A nanobody against a bacterial ACT domain-containing protein

The surface this nanobody covered on its target, a bacterial ACT domain-containing protein, comprised one face of a helix, the neighbouring strand and an acidic C-terminal tail. Every structure and every change in binding came from computation, with nothing measured.

Target sequence: MIAEPAAKPRTIVVRYEHAIDALDRVASILRRQRVRAEAFTAVASHDRATVQATIMFDSTDKTAARIVALLGRQVGVLAVEDWTSQTEDEADNGDDDSRL

Starting nanobody: QVKLEESGGGLVQAGGSLRLSCAASERLSDSSSVAWFRQAPGAEREFVAVILLRADITYYADSVKGRFTISRDNAKVTVYLQMNNLKREDTAVYFCAVGRRGLVTEKAEGYKYWGQGTQVTVSS

Structure prediction before any mutation:
Amino acid sequence: MIAEPAAKPRTIVVRYEHAIDALDRVASILRRQRVRAEAFTAVASHDRATVQATIMFDSTDKTAARIVALLGRQVGVLAVEDWTSQTEDEADNGDDDSRL
Amino acid sequence: QVKLEESGGGLVQAGGSLRLSCAASERLSDSSSVAWFRQAPGAEREFVAVILLRADITYYADSVKGRFTISRDNAKVTVYLQMNNLKREDTAVYFCAVGRRGLVTEKAEGYKYWGQGTQVTVSS
Repeated sequence: MIAEPAAKPRTIVVRYEHAIDALDRVASILRRQRVRAEAFTAVASHDRATVQATIMFDSTDKTAARIVALLGRQVGVLAVEDWTSQTEDEADNGDDDSRL
Repeated sequence: QVKLEESGGGLVQAGGSLRLSCAASERLSDSSSVAWFRQAPGAEREFVAVILLRADITYYADSVKGRFTISRDNAKVTVYLQMNNLKREDTAVYFCAVGRRGLVTEKAEGYKYWGQGTQVTVSS
């Protein structure tokens, strides 16, 4: 086994269409990437057309980026973002709209 | 506010190659993503490719996979789209877009920051 970069807590936000099988498809990505979700919260939009899920898990940067990309390619997924930098090592350095 | 400028478009014969550039007005954050979309006349913008800058993870639309390669410079100011074995159906205006927080979506309306586009025309 090669020494790996340290895993750290990640927060990923996914918005997806409110379909019966959508949650299962999202969860399946986590399982296939062999990550354990430490938190999973899904809240439907006011008009109930979409769902926003917040998912927390430990992983390396590479695994987190891979999960973001895989989720973003799923049918019915509208957007995926990594919100980890808001709470961890990231300072005011261009991660949100006000600093781009 | 970051500004984006595409370049490198032009007229090319089928089977040829072009390299597009997307230049940002300032260094992009490691947590950014950069996507290419294209728009043929009378069509909606279509996803082409995306790169997540933190880990250089890339994804491509099925129609361009194996022919197009997205990459970036070490300074993270310019993202490239290398287009090989071009086909008539690749004719379009190509746009780059930047996403905060590693945004990935194939829906054009999910991106807020866009360049002006560069025309690619592939002749038979």

Numbering runs sequentially along each chain, without an antibody scheme. At the start, the binder's CDR2 lay along the target helix from D61 to R73, while CDR3 met the helix, the strand from L78 to D82, and the tail. Each mutant was made from the best design so far, the baseline, and all substitutions were in the binder.

1. Consider G102->S + Y113->R. Predicted affinity rose relative to the starting design. In CDR3, S102 kept glycine's faint contact with target V68 and V80 and added D82. Position 113 stopped resting on target L100 and instead grazed D96. Arginine plausibly suited the acidic tail, but contacts this light explained little. Both substitutions entered the baseline.

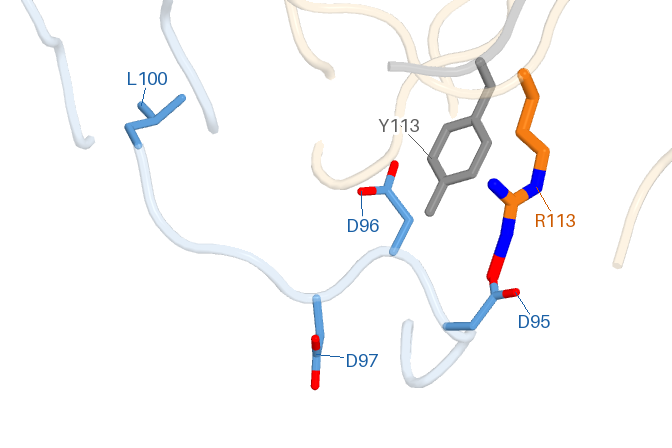
Y113->R near target D95, D96, D97 and L100, with the old side chain gray, the new one orange and target residues blue. These views use one predicted model apiece and draw its polar contacts as dashes; the text counts only contacts that most of the models share.

2. Y59->W + R101->Y was predicted to destabilize the complex severely. Y59 in CDR2 had lain against target A69, L70 and R73. R101 in CDR3 had touched target E81 and W83 and hydrogen-bonded to D82, backbone to backbone. The mutant could not be placed reliably, so its contacts were unknown, though removing a positive charge from acidic surroundings may have hurt.

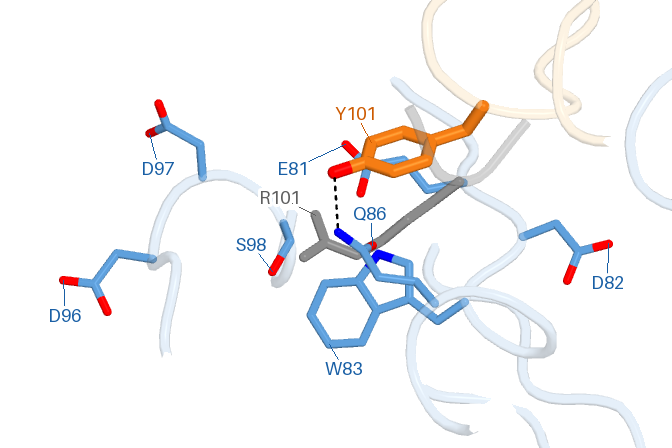
R101->Y near target E81, D82, W83 and D96.

3. The S102->F + T105->Y mutant was expected to bind far more weakly than the baseline. T105 in CDR3 had hydrogen-bonded to the backbone of target L78 and touched A79. No dependable binding geometry emerged, perhaps because rings replacing small polar side chains crowded the strand.

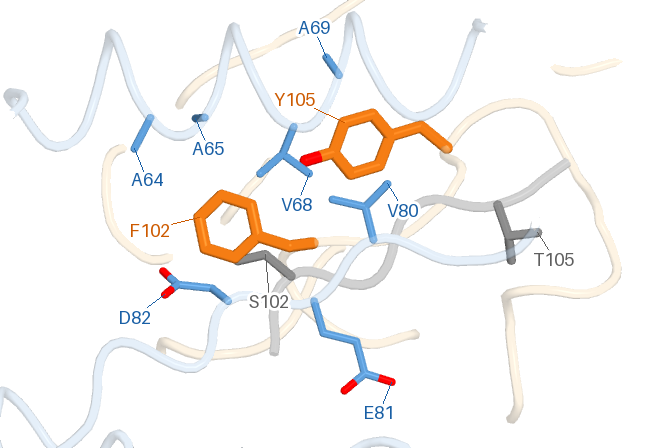
S102->F + T105->Y near target V68, A79, V80 and D82.

4. When it came to L52->W + V104->L, predicted binding got much worse. L52 in CDR2 had sat on target A65 and V68, and V104 in CDR3 on V68 and G72, with a backbone hydrogen bond to V80. The model found no convincing arrangement. Enlarging both residues around the same target valine may have overfilled the space.

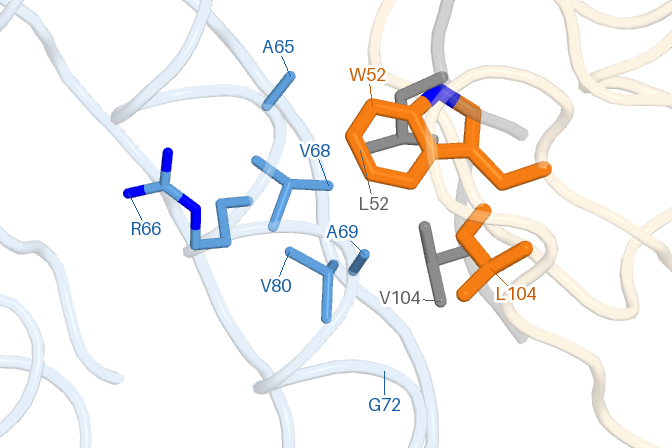
L52->W + V104->L near target A65, V68, G72 and V80.

5. For T105->L + E106->D, the direction of predicted binding was steeply downward, leaving the binder's position uncertain. Leucine lacked the threonine hydroxyl that could bond to the backbone of target L78, whereas E106 had only brushed target G72 in this baseline. That made position 105 the likelier cause, without isolating it.

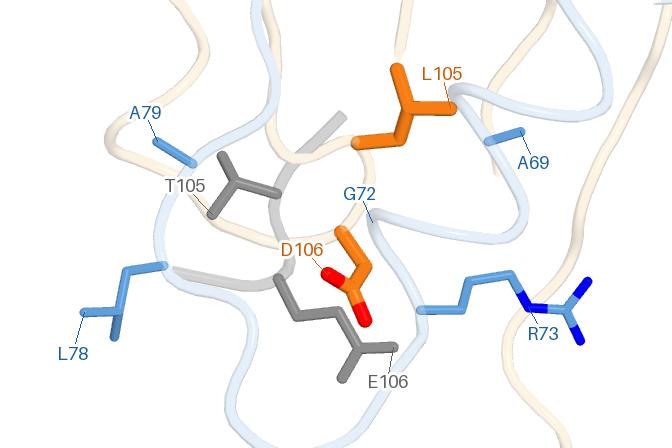
T105->L + E106->D near target G72, R73, L78 and A79.

6. With I57->Y + G110->L in the binder, predicted affinity rose. I57 in CDR2 had touched target K62 and A65, while tyrosine covered A65, R66 and A69, where small alanines presumably left room for a flat ring. L110 in CDR3 came lightly against target R15, L78 and A79, where glycine had made no lasting contact. Although binder V104 lost target G72, both substitutions were kept.

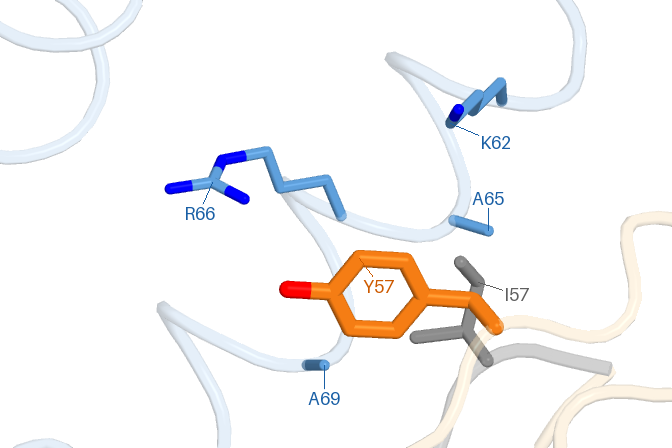
I57->Y near target K62, A65, R66 and A69.

7. Consider next Y59->W + S102->Y. Computed affinity fell far below the baseline, with no trustworthy complex. Y59 had rested on target R73, and S102 had skimmed V68, V80 and D82. Tryptophan at 59 and a ring at 102 had each appeared in an earlier collapse, so either might have been too bulky.

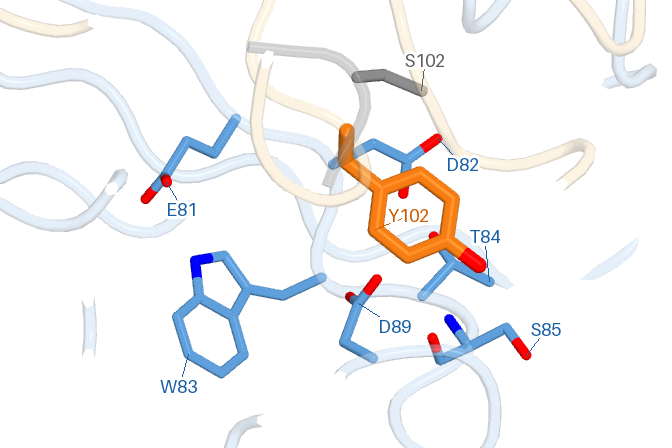
S102->Y, laid onto the baseline's pose, near target E81, D82 and W83.

8. The predicted outcome of R54->P + V104->Y was a greatly destabilized complex with no settled geometry. R54 in CDR2 had touched target D61 and formed a salt bridge with E88. Proline removed that charge and may have distorted the loop, while tyrosine brought a polar hydroxyl toward the nonpolar patch at target V68. Their effects could not be separated.

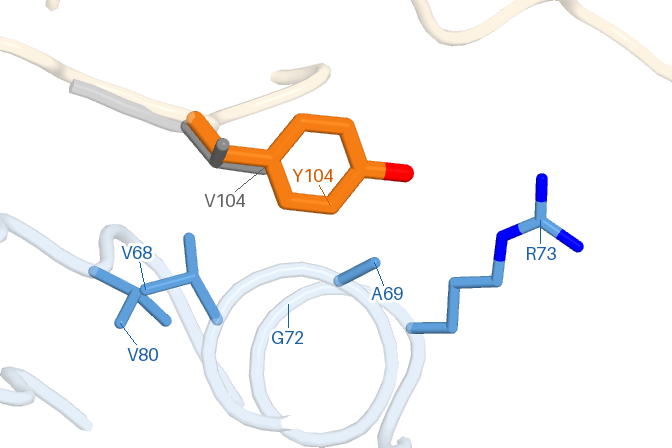
V104->Y near target V68, A69, G72, R73 and V80.

9. R101->S + S102->Y was expected to give much weaker binding than the baseline, and the model could not dock it with confidence. Serine could in principle keep the backbone bond to target D82, but lacked arginine's reach over E81 and W83. The accompanying ring at 102 again offered another explanation.

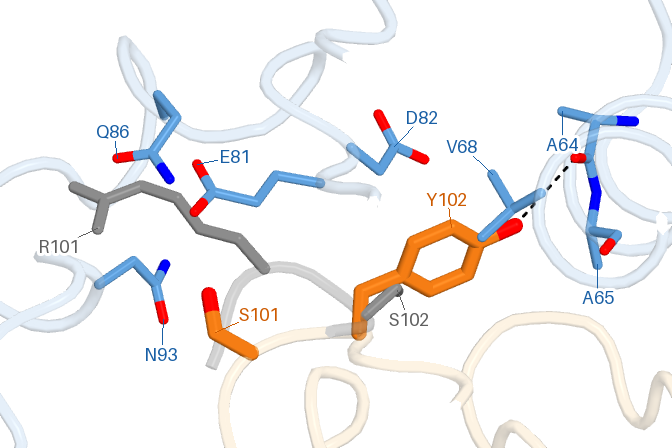
R101->S + S102->Y near target V68, E81 and D82.

10. As for L103->Q + K107->I, modelled binding got worse. In CDR3, glutamine still touched target E81, as leucine had, and isoleucine leaned more firmly than lysine on target L78. Binder R54 gained a salt bridge to target D61 and V104 regained G72, but binder L52 lost target A65 and K112 lost D97. These mixed shifts did not clearly explain the decline.

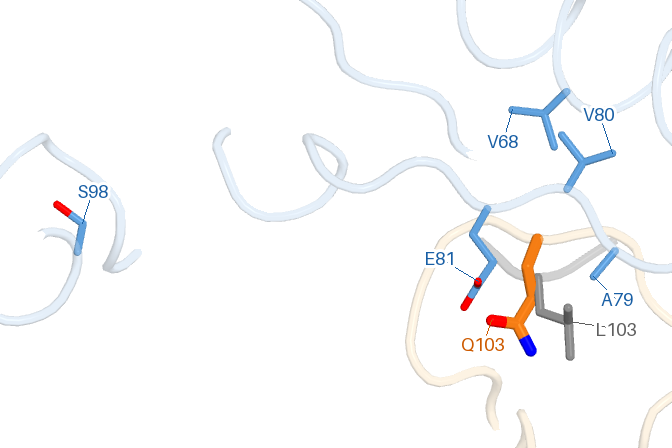
L103->Q near target A79, V80 and E81.

11. For L28->I + R54->F, predicted binding moved sharply upward. Position 28 in CDR1 made no persistent target contact before or after. F54 gave up the salt bridge to target E88, kept D61 and spread onto A64 and A65. Covering those alanines with a nonpolar ring was the likeliest source of the gain. Binder V104 also recovered target G72, while R100 came near the like-charged target R99. Both substitutions were carried forward.

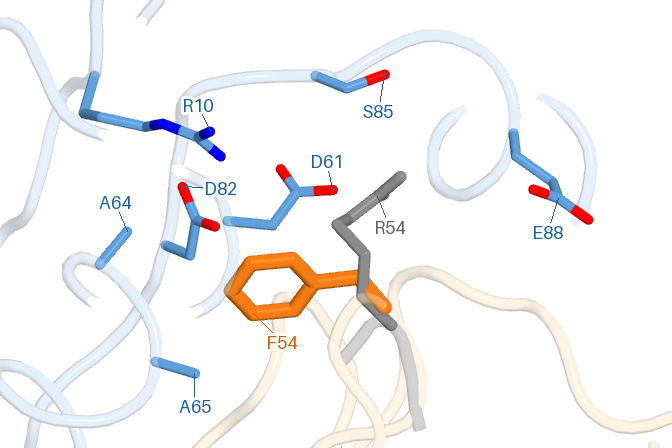
R54->F near target D61, A64, A65 and E88.

12. When L52->V + L103->I went into the binder, predicted affinity fell drastically, and no reliable complex remained. The leucines had contacted target A65 and V68 from position 52, and E81 from 103. Both replacements stayed nonpolar but branched nearer the backbone, suggesting that shape mattered at one or both sites.

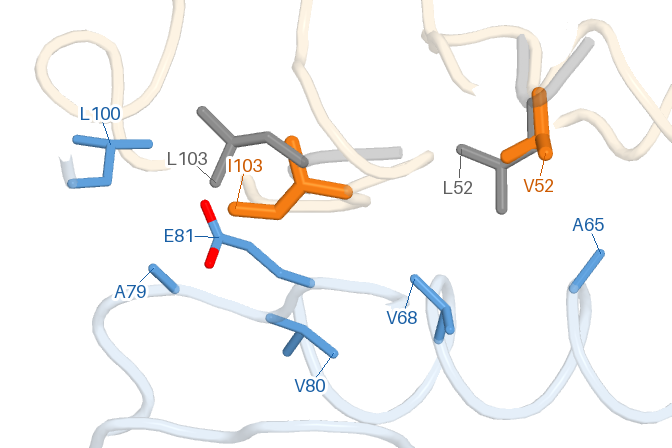
L52->V + L103->I, laid onto the baseline's pose, near target A65, V68 and E81.

13. Consider F54->V + V104->F. Predicted affinity was lowered. V54 retained target D61 but uncovered A64 and A65. F104 kept valine's contacts with target V68, A69 and G72 and the backbone bond to V80, and extended to R73. Binder Y59 lost target A69, and R100 moved away from target R99. The smaller footprint at 54 seemed the more probable cost.

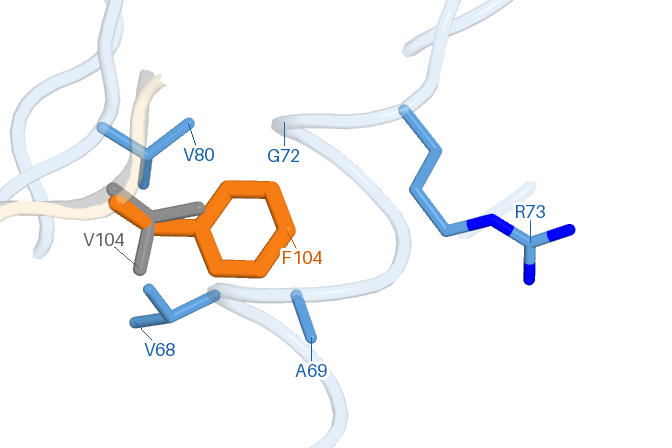
V104->F near target V68, A69, G72, R73 and V80.

14. V104->F + E106->L was predicted to stabilize the complex. F104 made the same contacts as in the previous mutant, with the same shifts at binder Y59 and R100, but F54 was now retained. L106 merely grazed target G72, giving up the salt bridge that E106 had made with R73 in this baseline, and binder L110 settled onto target L78. The comparison pointed to F54->V as the earlier problem, although E106->L might itself have helped. Both substitutions joined the baseline.

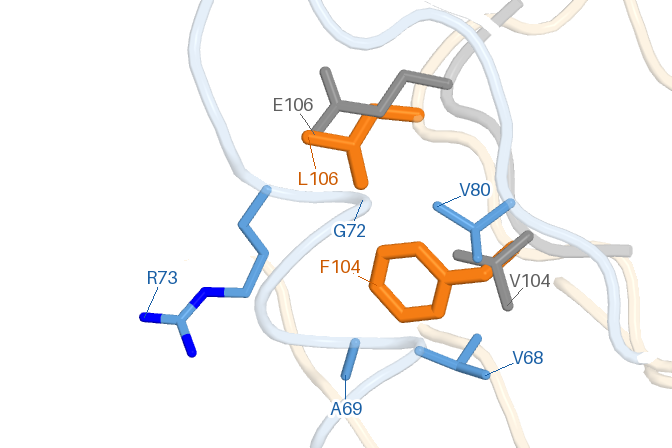
V104->F + E106->L near target V68, A69, G72 and R73.

15. The Y57->I + R101->F mutant was expected to bind far more weakly, and its placement was unresolved. It removed the ring covering target A65, R66 and A69, along with an arginine that now formed a salt bridge to target D96. Isoleucine at 57 had supported a complex in earlier designs, which cast more suspicion on position 101.

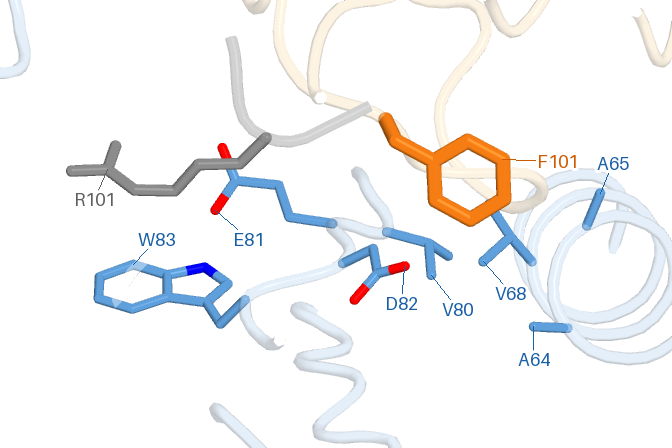
R101->F, laid onto the baseline's pose, near target E81, D82 and W83.

16. With A55->G + L110->I, predicted binding got much worse, yielding no credible arrangement. A55 in CDR2 had touched target D61, and L110 target L78. Glycine may have loosened the loop, or isoleucine fitted poorly, but these modest contacts did not account for so large a drop.

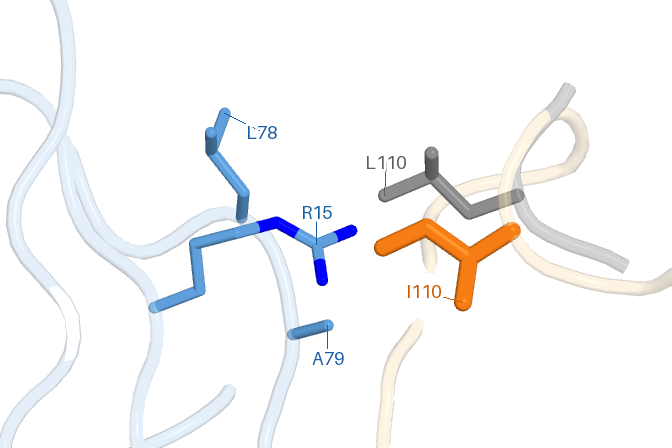
L110->I, laid onto the baseline's pose, near target R15, L78 and A79.

The best design was mutant 14, carrying L28->I + R54->F + I57->Y + G102->S + V104->F + E106->L + G110->L + Y113->R. Its interface was modelled with confidence, and its predicted binding was far better than the start's.

Final nanobody: QVKLEESGGGLVQAGGSLRLSCAASERISDSSSVAWFRQAPGAEREFVAVILLFADYTYYADSVKGRFTISRDNAKVTVYLQMNNLKREDTAVYFCAVGRRSLFTLKAELYKRWGQGTQVTVSS

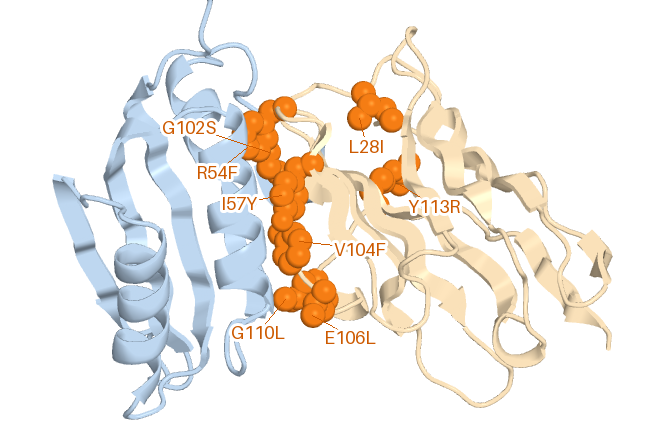
The whole final complex, with the target pale blue, the binder pale orange and side chains that differ from the start as orange spheres.

What the predictions favored on the target helix was broad coverage of its small side chains: binder F54 over A64 and A65, Y57 over A65 and A69, and F104 from V68 to R73, alongside L52 and Y59. On the strand, they favored backbone hydrogen bonds from binder 101 and 104 to target D82 and V80, threonine at 105 bonding to target L78, and leucines at 103 and 110. The acidic tail suited positive side chains, with binder R100 and R101 pairing with target D96, and K112 with D97.

Because substitutions came in pairs, the warnings remain inferences. The predictions argued against replacing binder R101, T105, L52 or L103, and against rings at 102, tryptophan at 59, or valine or proline at 54. Even close chemical relatives were no safe bet: at 104, phenylalanine was accommodated, while the mutants carrying leucine or tyrosine fared very poorly.